Designing a minibinder against a mycobacterial antitoxin

The target, an antitoxin Xre/MbcA/ParS toxin-binding domain-containing protein from Mycobacteriaceae: MLGSFDEAVGPFYDADGVARRMRLTTQTVRRRAQSHRLLACPTAEGRLVFPVFQFNPDGTAVAGLEHVLTALASGTQDRWQVALWLSTPNDQFNGRTPCDALKAGASVAVQSVAEQTADRWRH

The starting design, a 67-residue minibinder: MTQEVSVRRDGDYFEFTFRLRTAEGRLISVIFDYPASELGKLNGLPAAERQAEREFYALAREILRRQ

Predicted structure:
Amino acid sequence: MLGSFDEAVGPFYDADGVARRMRLTTQTVRRRAQSHRLLACPTAEGRLVFPVFQFNPDGTAVAGLEHVLTALASGTQDRWQVALWLSTPNDQFNGRTPCDALKAGASVAVQSVAEQTADRWRH
Amino acid sequence: MTQEVSVRRDGDYFEFTFRLRTAEGRLISVIFDYPASELGKLNGLPAAERQAEREFYALAREILRRQ
């Protein structure tokens, strides 16, 4: 879980950076993380870092992200585990990461695999 | 342990990317965006970089210690 997770999941923004980029308050950014509209990973002191891979160049979150995060949340409360899944090449997406598949428009397929994944994490 | 920083302009923002490589091989990277309009309040780009560097070390330590 050390080294390779940090590198695979990064880089990160902090909450202030996300707020500036999305033109939101930091309170709203945190609410979006709580409601599965954004992926936030907690640090040792409970601060939130946000993997950059979830954002489009215009500052919006990748389309379909909310449904995928909601599905994965049913299988784990470990948001670093979620981030790693989204950033790890996956044979079900022909070697692409689930996040890259979302960016390519395959949100229904990614959500379906996310639901299967969450079910396996529960069992 | 080594640190790198890169700076680029992204529209109305200056983007600082900090990377830290630990002896154990972990790589922590954080990006800070500062509006170009705020550089006067920060006494320019070098001051903004120093501010971002302080924030980076705080976050990197917490990420490295995460549970």

The site has two parts. The binder's third strand runs along the target from Asp6 to Asp14, pairs with its backbone at Phe12, and reaches the helix bearing Arg20 and Arg21. The binder's second helix lies against target residues Thr43 to Val49 and Trp80. Every structure and every effect on binding here comes from computation, not experiment. Each step changes binder residues in the current lead, initially the starting design.

1. Binder Ser29, in the third strand, rests on target Pro11 and pairs with Phe12. Helical Glu62 contacts the target's Thr43–Glu45 stretch and salt-bridges Arg47, while terminal Gln67 has no steady partner. What happens to binding with arginine in place of Ser29, glutamine in place of Glu62 and asparagine in place of Gln67? Result: Binding probably improves, and this becomes the current lead. Arg29 adds hydrogen bonds to the target backbone at Glu7 and Gly10. Gln62 gives up Arg47 but hydrogen-bonds to Glu45, perhaps relieving repulsion between two acids. Asn67 settles against target Phe5 and Trp80. Any of the three could contribute.

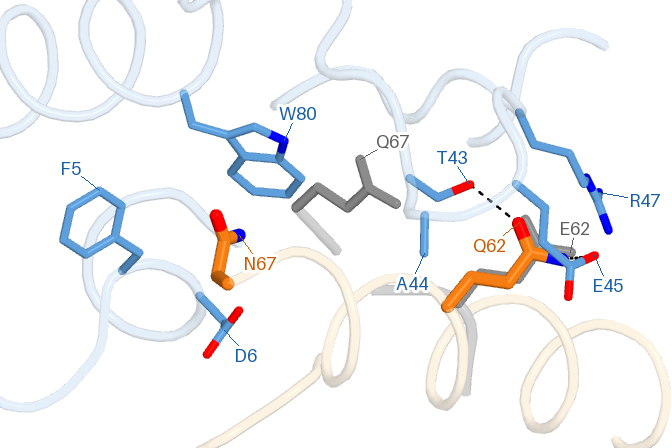
Glutamine in place of Glu62 and asparagine in place of Gln67 near target Phe5, Glu45, Arg47 and Trp80, with old side chains gray, new ones orange and target residues blue. The close-ups each come from a single predicted structure, whose polar contacts are dashed; the text goes by what most predictions agree on, which may be fewer bonds.

2. Strand residue Phe32 lies against target Asp14. In the helix, Glu55 salt-bridges target Arg47, and Leu59 touches Arg47 and Val49. With methionine in place of Phe32 and alanine in place of both Glu55 and Leu59, how well does this binder bind? Result: Probably far less well. Met32 still meets Asp14, but neither alanine holds a contact and the binder sits differently. Shortening both helix side chains may remove support around Arg47.

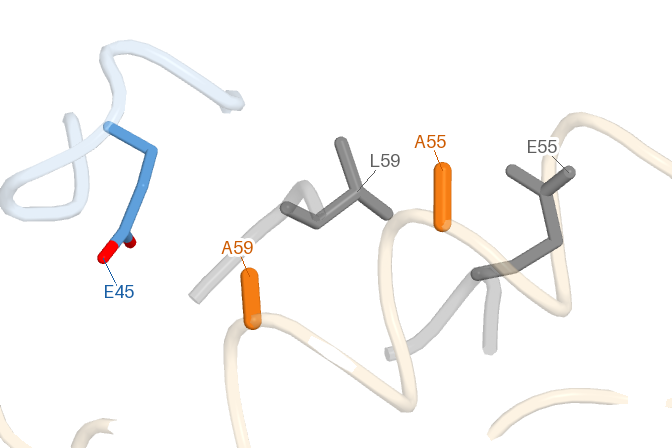
Alanine in place of Leu59 and Glu55 near target Glu45, with the designs overlaid.

3. Pro35, in the third strand, rests on target Arg20. Is affinity likely to rise or fall with leucine in place of Pro35, glutamine in place of Glu55 and arginine in place of Leu59, the latter two being Arg47's partners? Result: Likely to fall sharply. The binder shifts, and none of the new residues keeps a steady contact. Arg59 would bring positive charge beside target Arg47, one plausible cause.

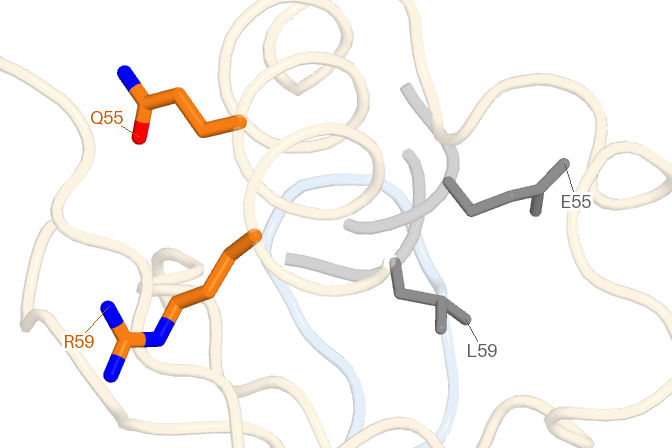
Arginine in place of Leu59 and glutamine in place of Glu55, with the designs overlaid.

4. Second-strand Glu15 salt-bridges target Arg21, Glu55 does the same with Arg47, and Asn67 touches Phe5 and Trp80. What happens with aspartate in place of Glu15, methionine in place of Glu55 and arginine in place of Asn67? Result: Binding probably deteriorates greatly. No reliable arrangement of the complex emerges, so contacts cannot explain the loss.

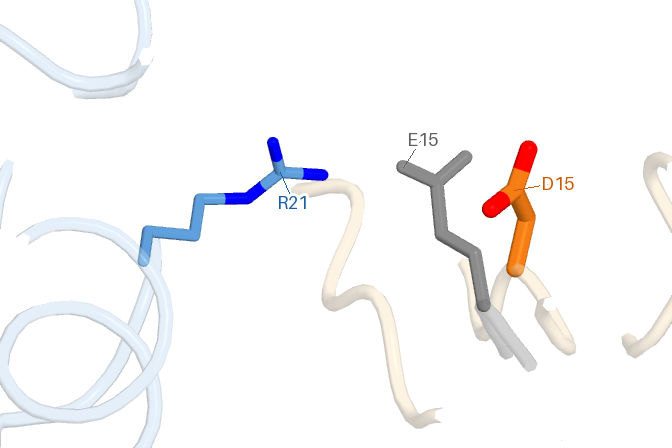
Aspartate in place of Glu15 near target Arg21, with the designs overlaid.

5. Helical Arg65 lies on target Ala44 and salt-bridges Glu45, while Glu15 and Phe32 meet Arg21 and Asp14. With histidine in place of Glu15, tyrosine in place of Phe32 and alanine in place of Arg65, how well does the binder bind? Result: Probably much less well. Again the model cannot place it confidently. Two charge pairs are removed at once, which may matter.

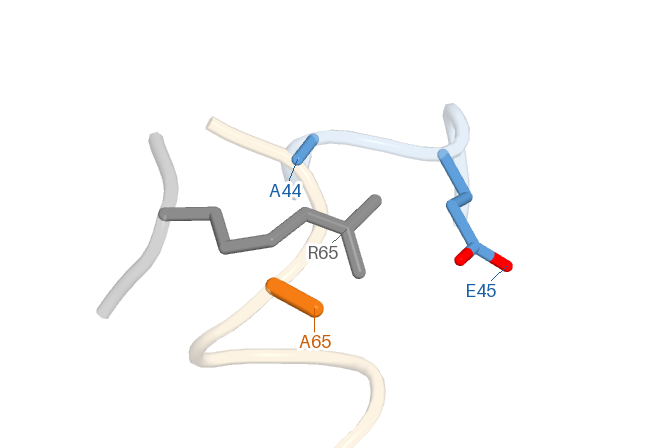
Alanine in place of Arg65 near target Ala44 and Glu45, with the designs overlaid.

6. Asn67 ends the binder against target Phe5 and Trp80. Is tyrosine in place of Asn67 likely to gain or lose affinity? Result: Likely to lose a great deal. The binder adopts another orientation, with Tyr67 hydrogen-bonded to target Asp14 and lying against Arg47. Aromatic neighbours might seem to invite a ring, but there may be too little room.

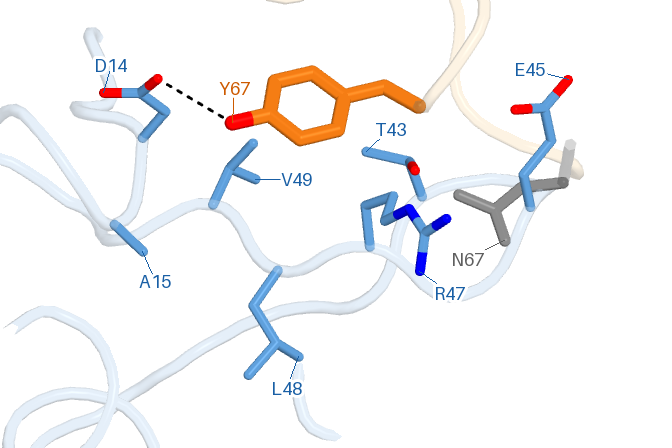
Tyrosine in place of Asn67 near target Asp14 and Arg47, with the designs overlaid.

7. Arg65 touches target Ala44 and pairs with Glu45. What happens with lysine in place of Arg65? Result: Binding probably stays level, and the current lead stands. Lys65 keeps only the Ala44 contact, suggesting that this salt bridge contributes little.

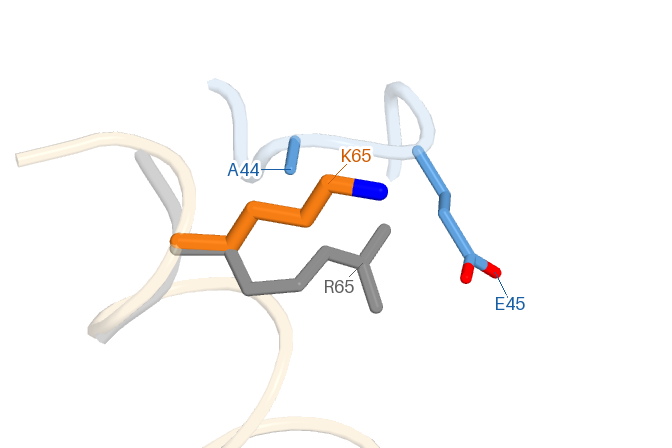
Lysine in place of Arg65 beside target Ala44 and Glu45.

8. Arg29 hydrogen-bonds to the target backbone at Glu7 and Gly10. With tyrosine in place of Arg29, how well does the binder bind? Result: Probably less well. Tyr29 keeps the Pro11 contact and Phe12 pairing but loses both side-chain hydrogen bonds, and binder Asp10 parts from target Arg21. Arginine's flexible reach and multiple donors appear to suit these backbone carbonyls.

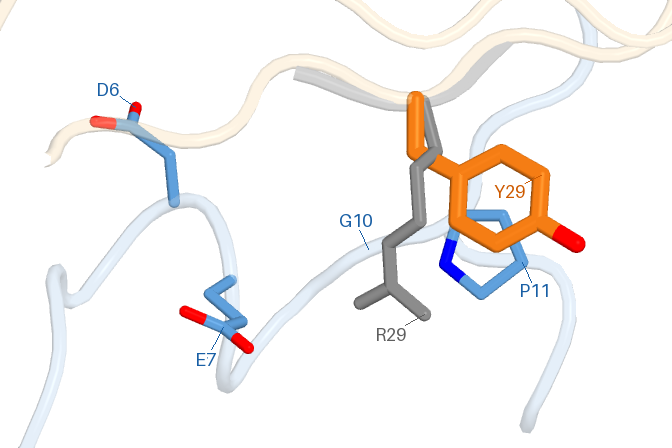
Tyrosine in place of Arg29 beside target Glu7, Gly10 and Pro11.

9. Arg26, early in the third strand, salt-bridges target Asp6. Is valine in place of Arg26 likely to gain or lose affinity? Result: Likely to lose it. Val26 touches target Leu2 and Asp6, while binder Ile28 loses Asp6. A small nonpolar contact seems a poor substitute for charge pairing on this acidic stretch.

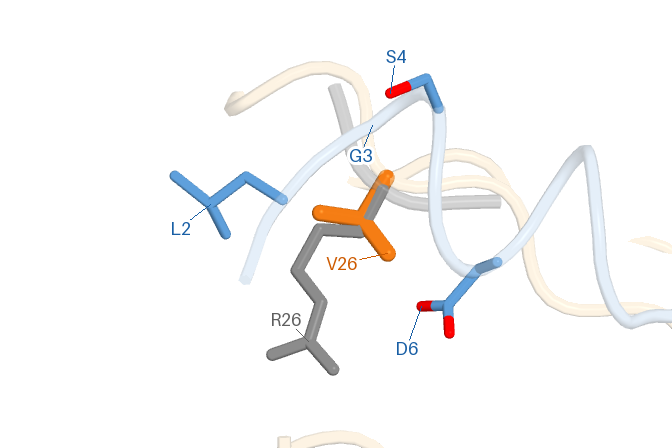
Valine in place of Arg26 beside target Leu2 and Asp6.

10. Arg26 and Arg29 hold the target between Asp6 and Phe12. Helical Arg66 lies against target Thr43, Ala44 and Trp80 and salt-bridges Asp78. What happens with phenylalanine in place of Arg26, glutamate in place of Arg29 and histidine in place of Arg66? Result: Binding probably deteriorates greatly. Phe26 touches only Leu2, Glu29 lacks arginine's hydrogen bonds, and His66 trades the Asp78 bridge for a hydrogen bond to Trp80. Steps 8 and 9 point toward the two lost strand arginines, and Glu29 may also repel the nearby acids.

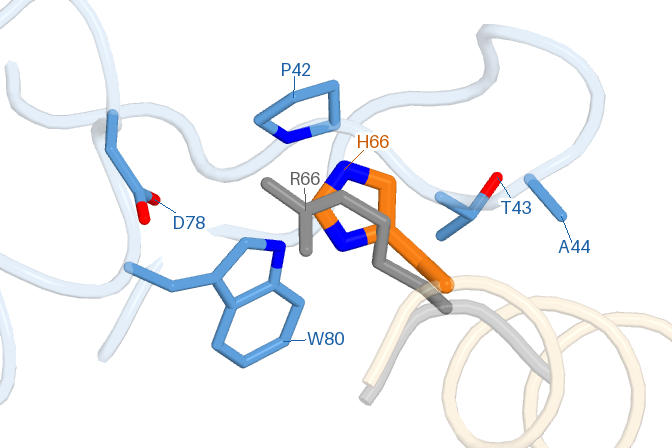
Histidine in place of Arg66 beside target Thr43, Ala44, Asp78 and Trp80.

11. Phe32 rests against target Asp14. With leucine in place of Phe32, how well does the binder bind? Result: Probably better, and this becomes the current lead. Leu32 keeps the same partner. Nearby, binder Asp10 switches from target Arg21 to Arg20, and Asp33 exchanges a backbone hydrogen bond with Arg20 for a salt bridge, while Pro35 loses Arg20. The smaller side chain may let the strand settle better, though the contacts give no clear explanation.

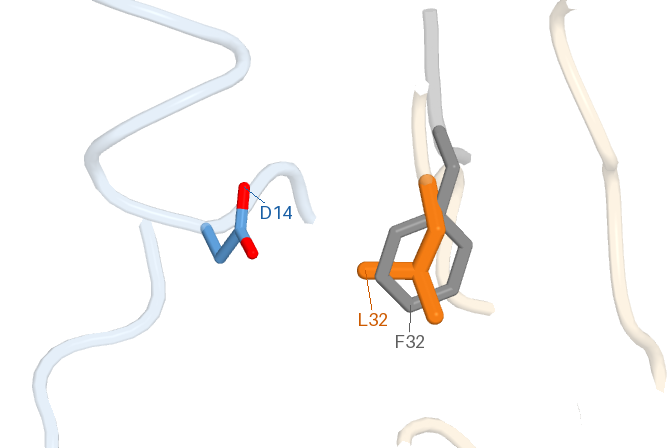
Leucine in place of Phe32 beside target Asp14.

12. Strand residues Leu27 and Val30 touch target Glu7 and graze Phe12, respectively, and Arg66 reaches Thr43, Ala44, Asp78 and Trp80. Is affinity likely to rise or fall with valine in place of Leu27, isoleucine in place of Val30 and alanine in place of Arg66? Result: Likely neither, so the current lead stays. Val27 adds a backbone hydrogen bond with Glu7, Ile30 still only grazes Phe12, and Leu32 leaves Asp14. Ala66 loses Asp78 and Trp80, so those contacts are either dispensable or compensated.

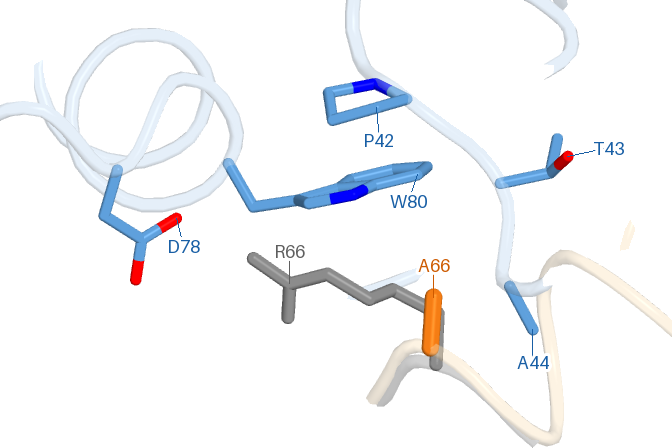
Alanine in place of Arg66 near target Ala44, Asp78 and Trp80.

13. Leu27 lies against target Glu7. What happens with valine in place of Leu27 alone? Result: Binding probably stays level, and the change is not kept. The backbone hydrogen bond with Glu7 appears again, while binder Glu55 loses its bridge to Arg47. Either aliphatic residue seems adequate here.

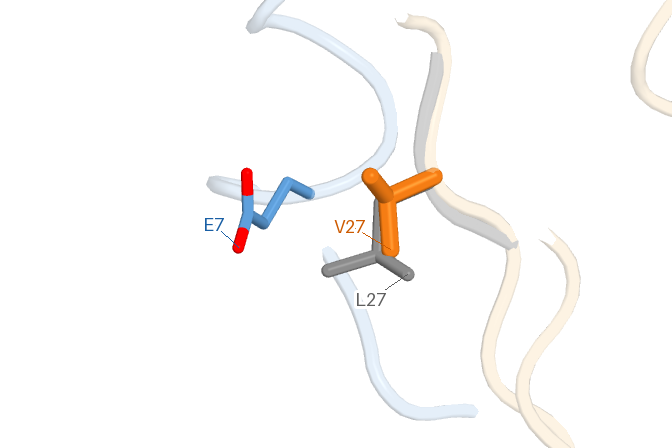
Valine in place of Leu27 beside target Glu7.

14. Glu55 salt-bridges target Arg47. With aspartate in place of Glu55, how well does the binder bind? Result: Probably about as well as before, leaving the current lead in place. The shorter acid hardly reaches Arg47. Losing this bridge is therefore unlikely to explain steps 2 to 4 by itself, although the negative charge may still help.

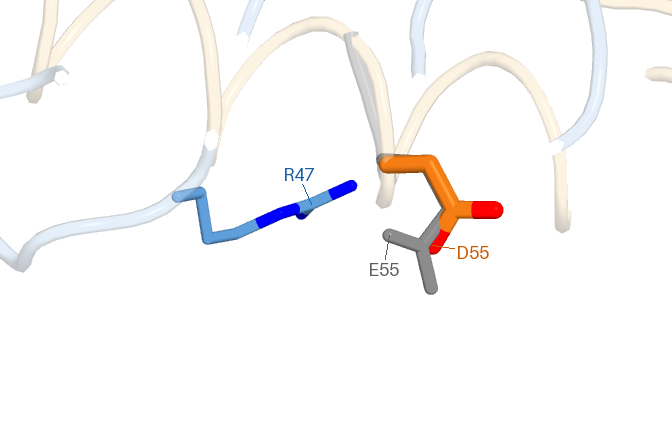
Aspartate in place of Glu55 beside target Arg47.

15. Strand residue Asp33 salt-bridges target Arg20 and Arg21. Is isoleucine in place of Asp33 likely to gain or lose affinity? Result: Likely neither, and Asp33 stays. Ile33 nestles against target Tyr13, Gly17, Arg20 and Arg21, with a backbone hydrogen bond to Arg20. Binder Pro35 regains Arg20 as Asp10 loses it. Nonpolar packing apparently makes up for the charge pairs.

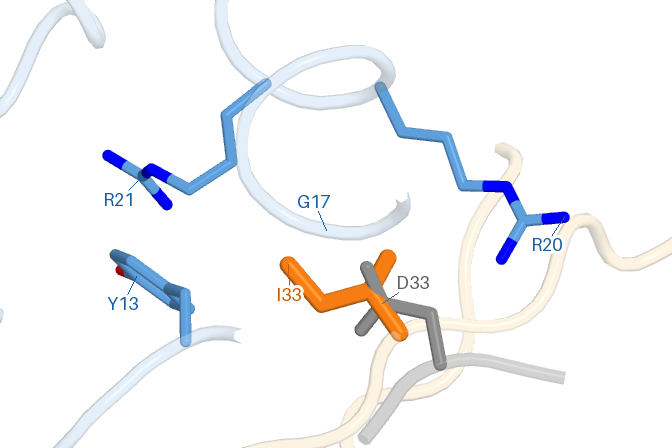
Isoleucine in place of Asp33 beside target Tyr13, Gly17, Arg20 and Arg21.

16. The binder's Tyr13, in the second strand, rests on target Arg20. Arg29 bonds to the target backbone, and helical Ile63 meets target Phe12, Val49 and Trp80. What happens with aspartate in place of Tyr13, tryptophan in place of Arg29 and leucine in place of Ile63? Result: Binding probably deteriorates greatly. Asp13 scarcely touches Arg20, which also loses its bridges to binder Asp10 and Asp33. Trp29 lacks the bonds to Glu7 and Gly10, and Leu63 trades Phe12 for Thr43. All three regions may contribute.

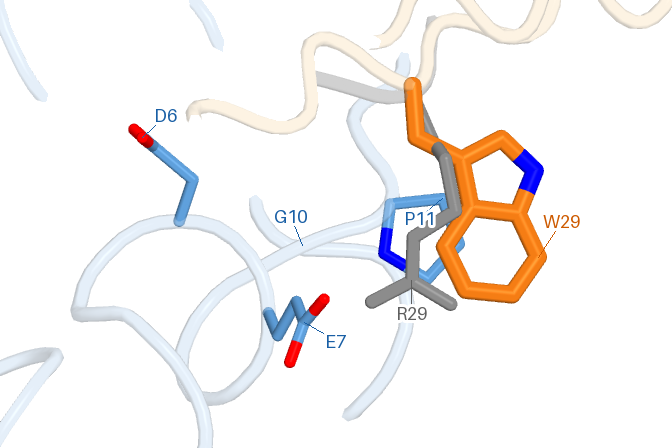
Tryptophan in place of Arg29 beside target Glu7, Gly10 and Pro11.

17. Strand residue Ile31 touches target Pro11 and Tyr13 and pairs with the Phe12 backbone. With valine in place of Ile31, how well does the binder bind? Result: Probably about as well, so Ile31 remains. Val31 loses Pro11 but keeps the rest, and its similarly branched side chain likely supports the strand just as well.

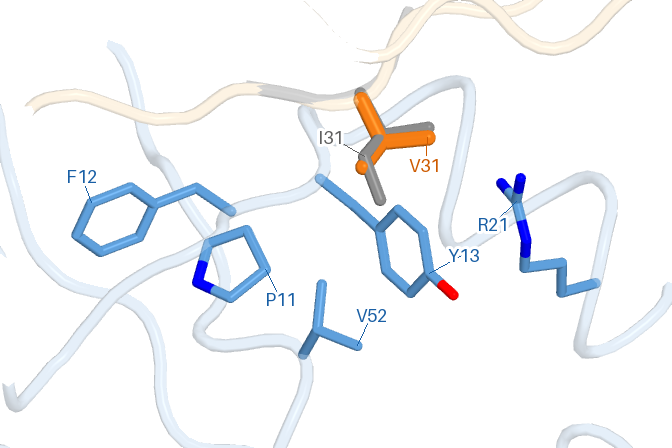
Valine in place of Ile31 beside target Pro11, Phe12 and Tyr13.

18. Arg29 bonds to target Glu7 and Gly10, Val30 brushes Phe12, and Leu59 lies on Arg47. Is affinity likely to rise or fall with glutamine in place of Arg29, threonine in place of Val30 and isoleucine in place of Leu59? Result: Likely to fall. Thr30 and Ile59 keep their predecessors' contacts, but Gln29 loses both side-chain hydrogen bonds and binder Ile31 leaves Pro11. The missing arginine is the likeliest cause, though it is not isolated here.

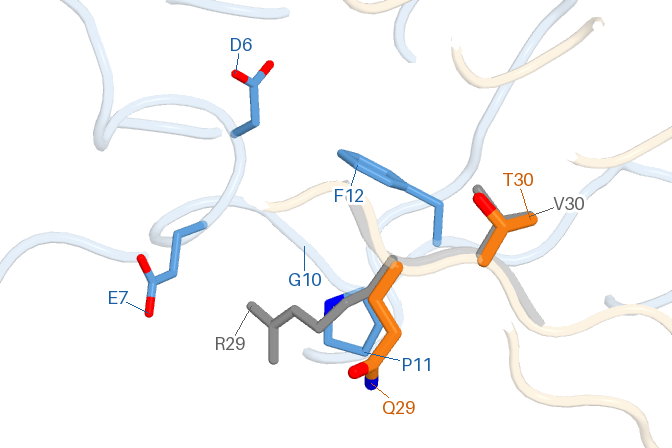
Glutamine in place of Arg29 and threonine in place of Val30 beside target Glu7, Gly10 and Phe12.

The best design comes from step 11 and carries Arg29, Leu32, Gln62 and Asn67. It has a confidently modelled interface and is predicted to bind better than the start.

Its sequence: MTQEVSVRRDGDYFEFTFRLRTAEGRLIRVILDYPASELGKLNGLPAAERQAEREFYALARQILRRN

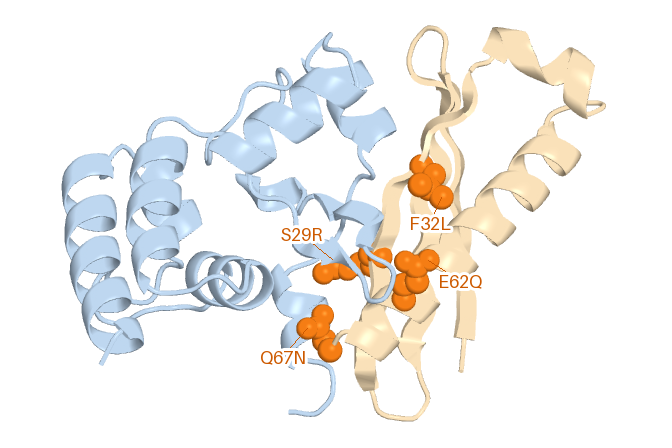
The final complex, with the target pale blue, the binder pale orange and side chains that differ from the start as orange spheres.

What does this target want? The predictions favor a binder strand paired with target Phe12, carrying arginine at 26 for Asp6 and at 29 for the Glu7 and Gly10 backbone. Along that strand they prefer leucine to phenylalanine at 32, and accept valine at 27 or 31 and either aspartate or isoleucine at 33. On the helix side, the favored design has nonpolar residues at 59 and 63, glutamine at 62 and compact asparagine at 67, though only 67 was varied alone. The salt bridges from 55, 65 and perhaps 66 look negotiable. The predictions argue against replacing either strand arginine or putting a bulky residue at 67 and, less certainly, against changing Glu15 or placing alanine or a positive charge at 59, beside target Arg47.